# Reshaping a minibinder against Streptomyces ferredoxin

Our target is ferredoxin from Streptomyces: MTDLADFLRARIAERRAIADTIHDLGCGEIRYDATCTCGQPAFAEADLDAKLALFEDLLAEGHERNEEDHWYSCAALTDEDGNALCFDESRAPGPCDCGRDARINRRLRILARPFAGHASYQEDWAA

We start from this 64-residue minibinder: SERELINKLVDAAKELQKKTGVQILAYYSDGDFNFELPLDQSDPFYKEVYNQAKALFDKIKAEN

The two are predicted to dock like this:
């Protein structure tokens, strides 16, 4: 989870930083030092901003929290001090068991596909 | 010259784009002229096109 999210954040940021230089091969910016006519910079910026917004929205989903009885809260939940919030010591502290991490990981793998050529891409993300 | 190198890289990339049917875009990074494929690079075909484009760019840059 964390490694894939870190990878995506880095790749989106890197490509966003150069998005205004991305052009079609026939664009006047490339060949003639002229005004861009291809529209690729604007598209790249919008596409990456949308991907980043979706990425952040996915990560904003919380783990299952049962305020009435923390025995049923997700094993991964912690308080401000890092102590487990789940009262079930057979599960907590432990990996997420409410499904949140699995759902997010599946979607992050989809978002990572354009970056599968990067040296830091891990092949077990392809599934 | 720098313009001559860019023209060689663009011409080579255009030929590869025509041959493969895969869109290739140009960009600058760290003051260097590079290429980008805006497609799913987990696909083996697009991954191979990327590798060919990179080898081609590296060869032309090394020769100039």

All the structures and effects we discuss come from computation, and none from experiment.

## Lys14Met and Tyr28Ile

Our first mutant combines Lys14Met and Tyr28Ile, and it is predicted to be neutral. In the binder's first helix, methionine still rests against target Leu25 while removing a positive charge near target Arg31. On the first strand, isoleucine meets target Ile30 but gives up Tyr28's packing and backbone hydrogen bond with target Thr21. A gain and a loss may be cancelling. The starting design remains our parent, the best design so far.

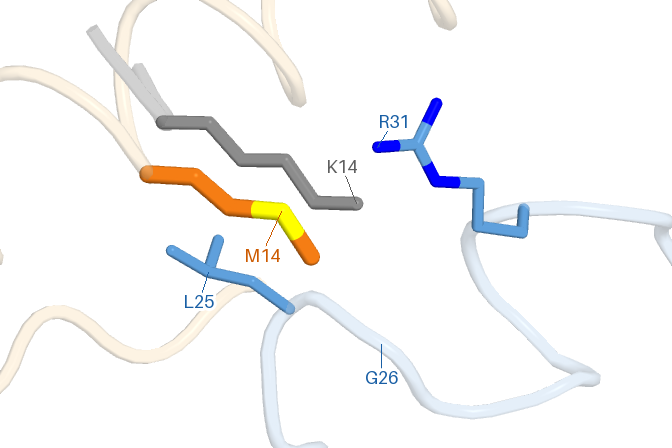
Lys14Met near target Leu25, Gly26 and Arg31, with the old side chain in gray, the new one in orange and target residues in blue. Dashes in these pictures mark polar contacts in a single prediction; a bond that most other predictions lack is treated as absent in the text.

## Ala26Gly and Ser42Ala

With Ala26Gly and Ser42Ala, predicted affinity rises. Glycine gives up alanine's contact with target Ile30 but preserves the backbone hydrogen bond to target His23. In the binder's loop, Ser42 only grazes the target, whereas Ala42 packs against target Arg113 and bonds to it backbone to backbone. Binder Asp40 also gains a salt bridge to that arginine. A better-seated loop is a plausible explanation, though we cannot divide the credit. We keep both substitutions.

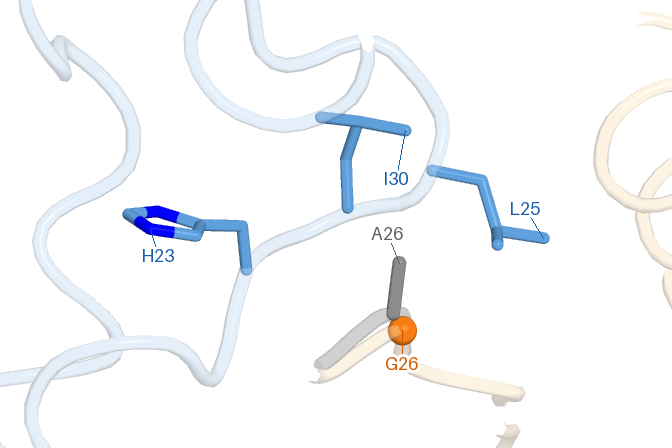
Ala26Gly beside target His23, Leu25 and Ile30.

## Ala13Gly and Tyr28Ile

Pairing Ala13Gly with Tyr28Ile is predicted to destabilize the complex. Without its methyl group, binder position 13 hardly reaches target Leu25. Isoleucine loses Tyr28's hydrogen bonds to target Thr21 and Ile30, along with its packing against target Thr21 and Tyr32. The tyrosine looks like the greater loss, but that is an inference. The parent stays.

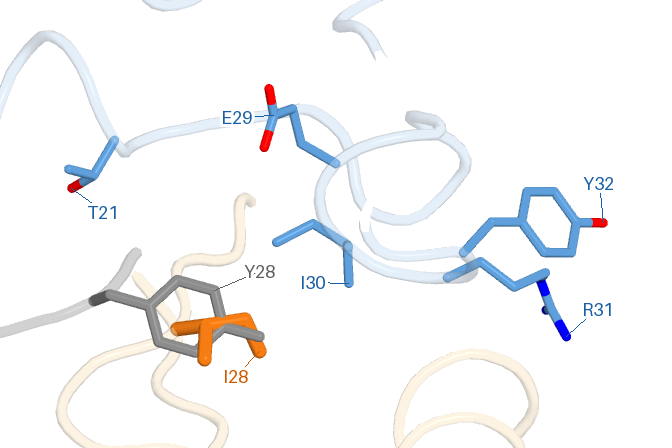
Tyr28Ile among target Thr21, Glu29, Ile30 and Tyr32.

## Leu39Gly

On its own, Leu39Gly is predicted to be beneficial. Notice that neither residue makes much contact with the target. The gains appear at binder Gln41, which now lies against target Phe115 and hydrogen-bonds to the backbone of target Ala116. Removing a bulky side chain may let the loop settle more comfortably. Gly39 joins the parent.

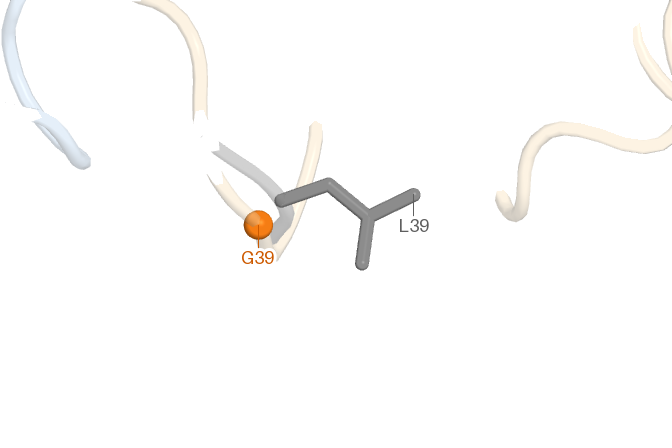
Leu39Gly, with no target residue near enough to be drawn.

## Val10Ile and Leu25Tyr

Next come the binder substitutions Val10Ile and Leu25Tyr, and predicted affinity falls sharply. Ile10 stays against target Arg31 but trades target Leu25 for Ile30. Tyr25 has the same target neighbours as the leucine it replaces: Ile22, His23, Asp24 and Gln40. Farther away, binder Gln41 loses part of its hold. Both new side chains are larger and might shift the binder, but the local contacts do not explain so large a fall. We keep neither.

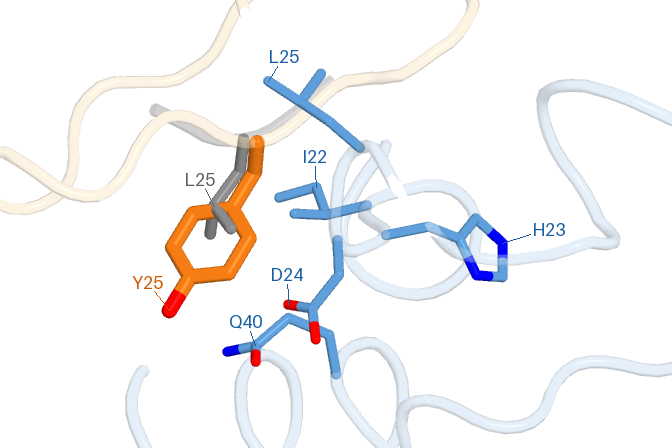
Binder Leu25Tyr with target Ile22, His23, Asp24 and Gln40.

## Ala13Gly, Lys14Met and Tyr28Ile

Together, Ala13Gly, Lys14Met and Tyr28Ile leave predicted affinity about the same. Gly13 largely lets go of target Leu25, and Ile28 loses target Thr21. Met14 removes the like charge beside target Arg31, which gains a hydrogen bond with binder Asn7. Since the other two substitutions were deleterious as a pair, methionine may be compensating, although the parent has changed since then. None is carried forward.

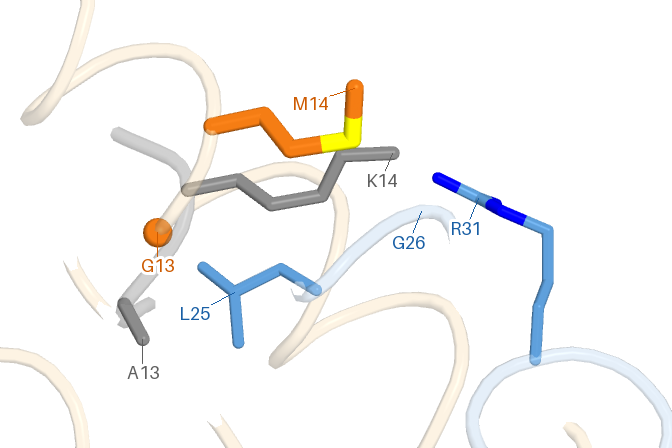
Lys14Met and Ala13Gly near target Leu25, Gly26 and Arg31.

## Ile24Leu and Phe33Ile

The mutant carrying Ile24Leu and Phe33Ile is predicted to be strongly deleterious. Binder position 24 still touches target Leu25, but on the second strand, isoleucine scarcely reaches target Ile30, where the phenylalanine ring sits in the parent. Binder Tyr28 also loses its backbone hydrogen bond to target Thr21. Both substitutions preserve hydrophobic character, so shape and reach seem to matter here. We stay with the parent.

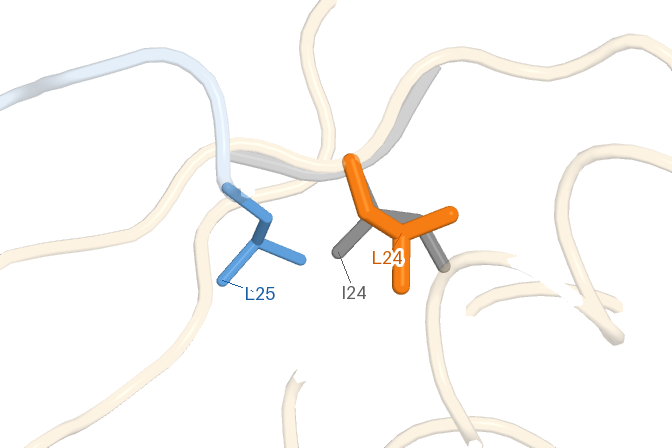
Ile24Leu next to target Leu25.

## Tyr28Ile and Gly39Leu

When we combine Tyr28Ile with Gly39Leu, predicted affinity falls steeply. Isoleucine again exchanges the interactions with target Thr21 for packing on target Ile30. The restored leucine hardly touches the target, and binder Gln41 loses the contacts with target Phe115 and Ala116 that arrived with glycine. Costs at the strand and the loop probably add up, and we set this mutant aside.

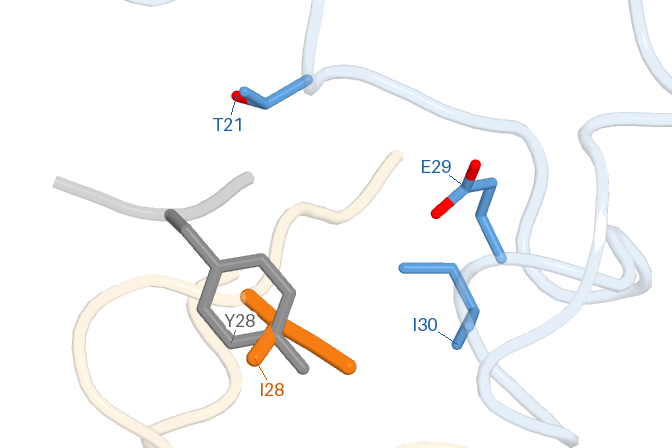
Tyr28Ile with target Thr21, Glu29 and Ile30.

## Glu36Asp and Lys47Asn

For Glu36Asp with Lys47Asn, the predicted effect is neutral. The shorter aspartate retains the salt bridge to target Arg15 but no longer packs against it. In the binder's second helix, asparagine gives up Lys47's salt bridge to target Glu123. That bridge appears dispensable in this setting, perhaps because pairing charges also costs them favorable contact with water. The parent is unchanged.

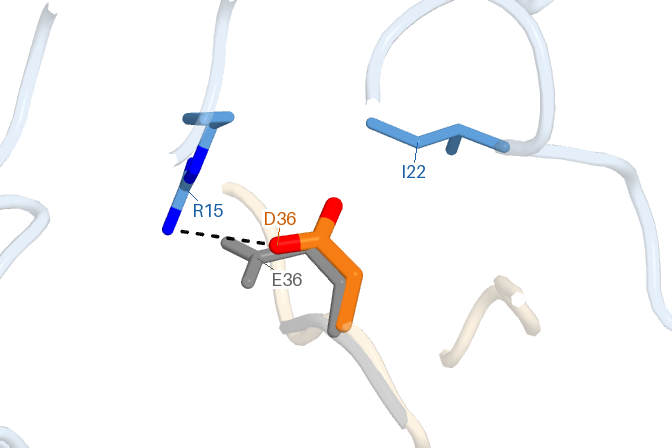
Glu36Asp beside target Arg15 and Ile22.

## Lys14Met, Gly26Ala and Gly39Leu

The combination of Lys14Met, Gly26Ala and Gly39Leu is predicted to be deleterious. Methionine removes the charge near target Arg31, and alanine regains contact with target Ile30. With leucine back in the loop, however, binder Gln41 again loses its packing on target Phe115 and its bond to target Ala116. Whatever relief methionine offers, it does not offset the reversions, so we keep the parent.

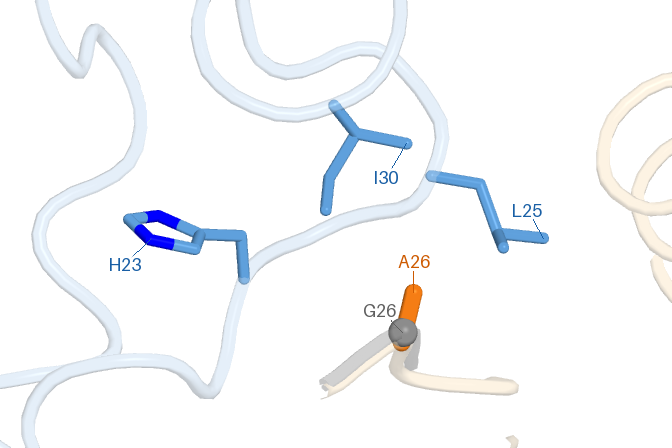
Gly26Ala near target His23, Leu25 and Ile30.

## Tyr27Trp, Gln41Tyr and Lys47His

Now take Tyr27Trp, Gln41Tyr and Lys47His, which are predicted to destabilize the complex severely. In the parent, Tyr27 covers target Ile18 and Ile22, Gln41 bonds along the target backbone between Arg113 and Gly117, and Lys47 pairs with target Glu123. The mutant cannot be placed reliably on the target, so we have no new contacts to inspect. Bulkier rings may simply not fit, and we discard all three.

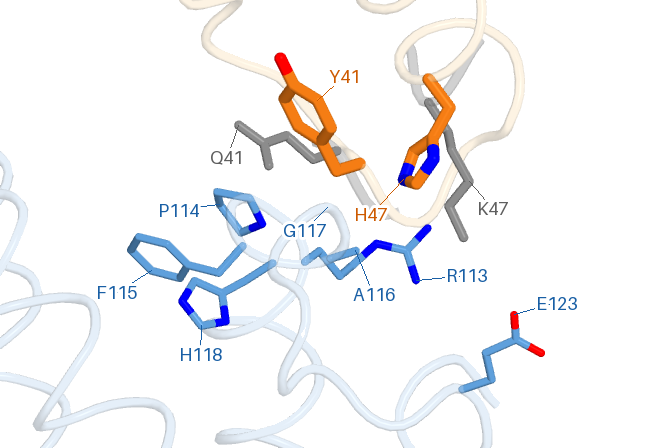
Gln41Tyr and Lys47His with target Arg113 through His118 and Glu123.

## Glu36Phe and Gly39Ala

Glu36Phe and Gly39Ala together are predicted to stabilize the complex. Phenylalanine sacrifices the salt bridge with target Arg15, yet still lies against that residue and also reaches target Ile22. An aromatic ring can suit both an arginine and an aliphatic neighbour, which may repay the lost charge pair. Ala39 is small and makes little contact. Although binder Gln41 loses some of its interactions, this mutant becomes the parent.

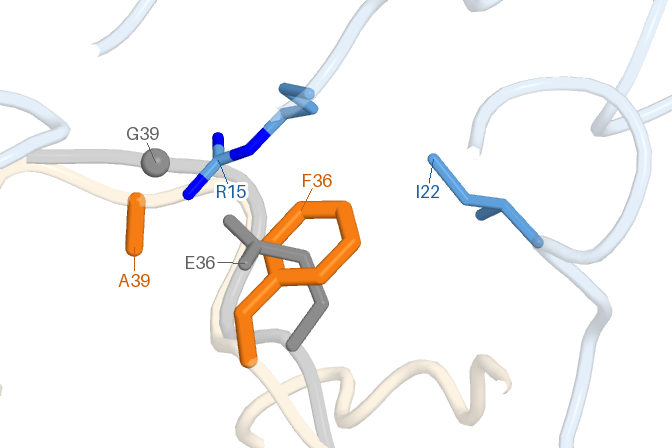
Glu36Phe and Gly39Ala, shown with target Arg15 and Ile22.

## Ala13Gly, Gln41Asn and Glu63Asp

On adding Ala13Gly, Gln41Asn and Glu63Asp, we see predicted affinity rise. Asn41 keeps the backbone hydrogen bond with target Arg113, stops packing on target Ala116 and adds a hydrogen bond to the backbone of target Pro114. Gly13 loosens the contact with target Leu25, and binder position 63 has no lasting target contact either way. The shorter amide is the likeliest contributor, though it is not tested alone. All three go forward.

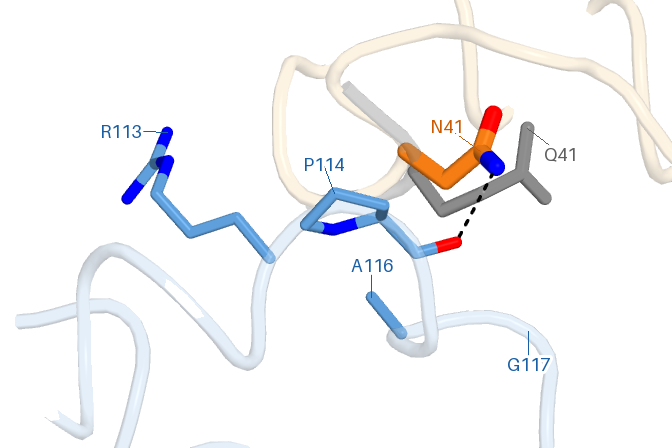
Gln41Asn with target Arg113, Pro114, Ala116 and Gly117.

## Phe36Leu and Ala42Asp

Phe36Leu with Ala42Asp is predicted to be highly deleterious. Leucine still touches target Arg15 and Ile22, so the visible damage lies mostly in the loop. Asp42 meets target Ala116 and abandons alanine's packing and backbone bond with target Arg113. The salt bridges from binder Asp40 and Lys47 disappear too. A nearby arginine evidently does not guarantee an aspartate a partner. We retain the parent.

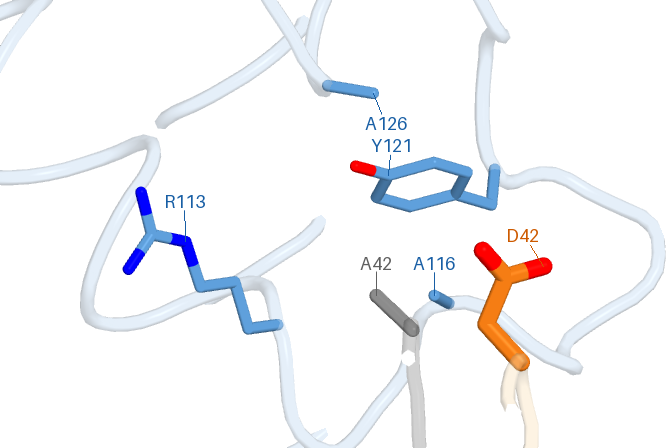
Ala42Asp among target Arg113, Ala116, Tyr121 and Ala126.

## Phe36Pro and Asp40Phe

With Phe36Pro and Asp40Phe, predicted affinity falls. Proline, generally a poor fit within a strand, loses the contacts with target Arg15 and Ile22. Phe40 gives up the salt bridge to target Arg113, packs on target Arg11, Phe115 and His118, and bonds to the backbone of target Gly117. Meanwhile, binder Asn41 lets go of target Arg113 and Pro114. The new contacts apparently fail to repay the old, and we keep neither substitution.

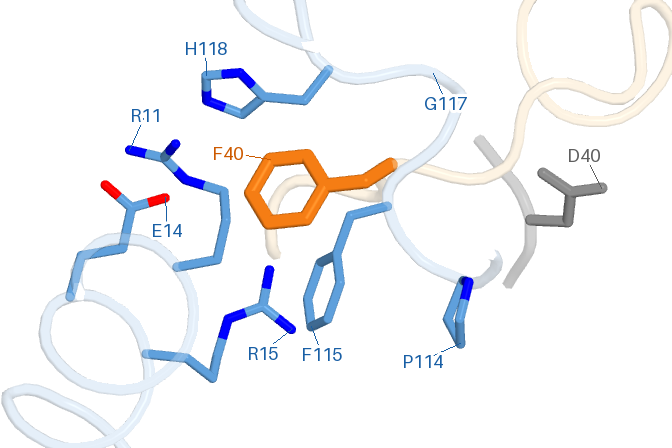
Asp40Phe near target Arg11, Phe115, Gly117 and His118, with the old binder laid onto the new pose.

## Ser29Met

The single substitution Ser29Met is predicted to destabilize the complex greatly. Serine, on the binder's first strand, only brushes target Ile18, whereas methionine packs against it. Elsewhere, binder Gln23 loses its hydrogen bond to target Asp24, and binder Asn41 shifts its packing from target Pro114 to Ala116. The longer side chain may act as a wedge, but the contacts alone do not explain the size of the effect. Serine stays.

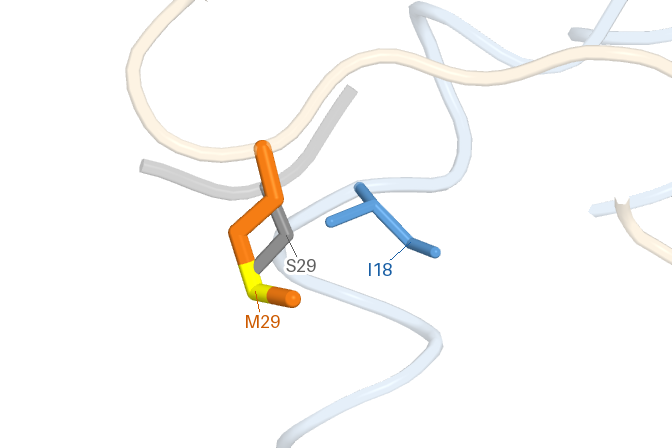
Ser29Met next to target Ile18.

## Gln23Gly and Leu25Lys

Putting Gln23Gly and Leu25Lys into the binder makes predicted affinity fall drastically. In the parent, Gln23 hydrogen-bonds to target Asp24, and the leucine rests on target Ile22 and Gln40. No trustworthy arrangement emerges for the mutant complex. We can only suppose that deleting the amide and placing a charge at a packed position is costly. The parent stands.

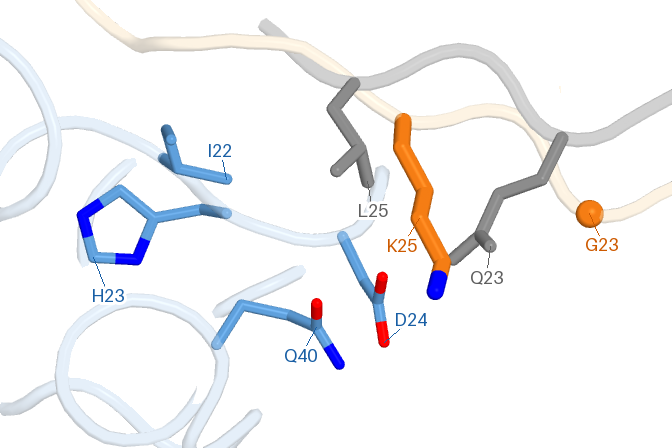
Binder Leu25Lys and Gln23Gly with target Ile22, His23, Asp24 and Gln40.

## Tyr28Arg and Phe36Ser

Tyr28Arg together with Phe36Ser is predicted to be severely deleterious. Arginine packs on target Ile30 and bonds to its backbone, but leaves the tyrosine's partner, target Thr21. Small, polar serine loses target Arg15 and only skims target Ile22. Removing an aromatic ring from each strand probably takes away too much packing, and neither substitution is kept.

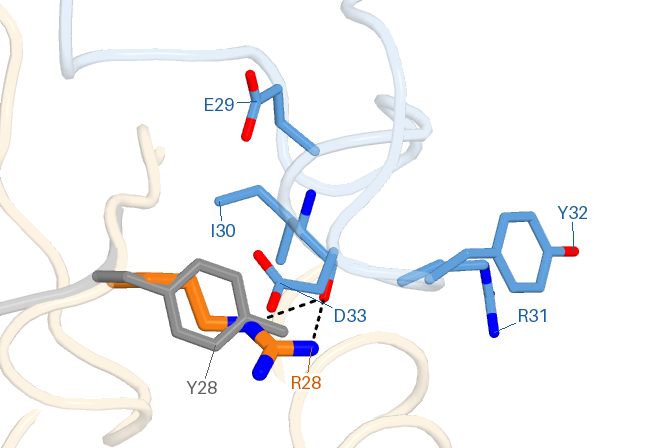
Tyr28Arg beside target Glu29 through Asp33, with the old binder laid onto the new pose.

## The resulting design

Our best design overall is this one: SERELINKLVDAGKELQKKTGVQILGYYSDGDFNFFLPADNADPFYKEVYNQAKALFDKIKADN

Relative to the start, it carries Ala13Gly, Ala26Gly, Glu36Phe, Leu39Ala, Gln41Asn, Ser42Ala and Glu63Asp. Its predicted affinity is far higher, and its interface is modelled with confidence.

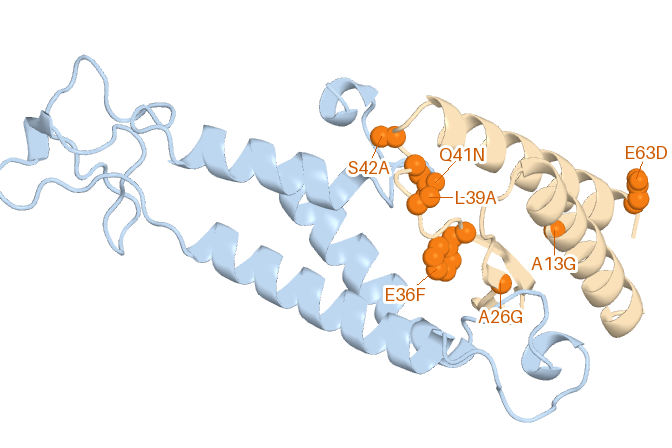
The whole final complex, with the target in pale blue, the binder in pale orange and side chains that differ from the start as orange spheres.

## What this target wants from a binder

Along the target stretch from Arg15 to Arg31, the predictions favor closely fitted hydrophobic side chains backed by main-chain hydrogen bonds. On the binder's first strand, Leu25 and Tyr27 cover target Ile22, Gly26 bonds to target His23, and Tyr28 holds target Thr21. On its second strand, Phe33 meets target Ile30, and Phe36 spans target Arg15 and Ile22. Around them, binder Val10, Lys14 and Ile24 gather on target Leu25, while binder Asp11 and Gln23 supply polar partners for target Arg31 and Asp24.

At target Arg113 and Pro114, the predictions favor a binder loop with compact side chains: glycine or alanine at 39, aspartate at 40 for the salt bridge, an amide such as asparagine at 41, and alanine at 42. The bridge from binder Lys47 to target Glu123 seems less important.

The clearest things to avoid in the binder are methionine at 29 and leucine at 39, since each is compared in isolation. The predictions also disfavor mutants with tyrosine or lysine at 25, bulkier rings at 27, 40 or 41, or aspartate at 42, and most of those that remove a ring at 28, 33 or 36, though these substitutions share the blame with their companions. An added contact is therefore no guarantee of higher predicted affinity, and the favored designs keep the backbone hydrogen bonds of both strand and loop in place.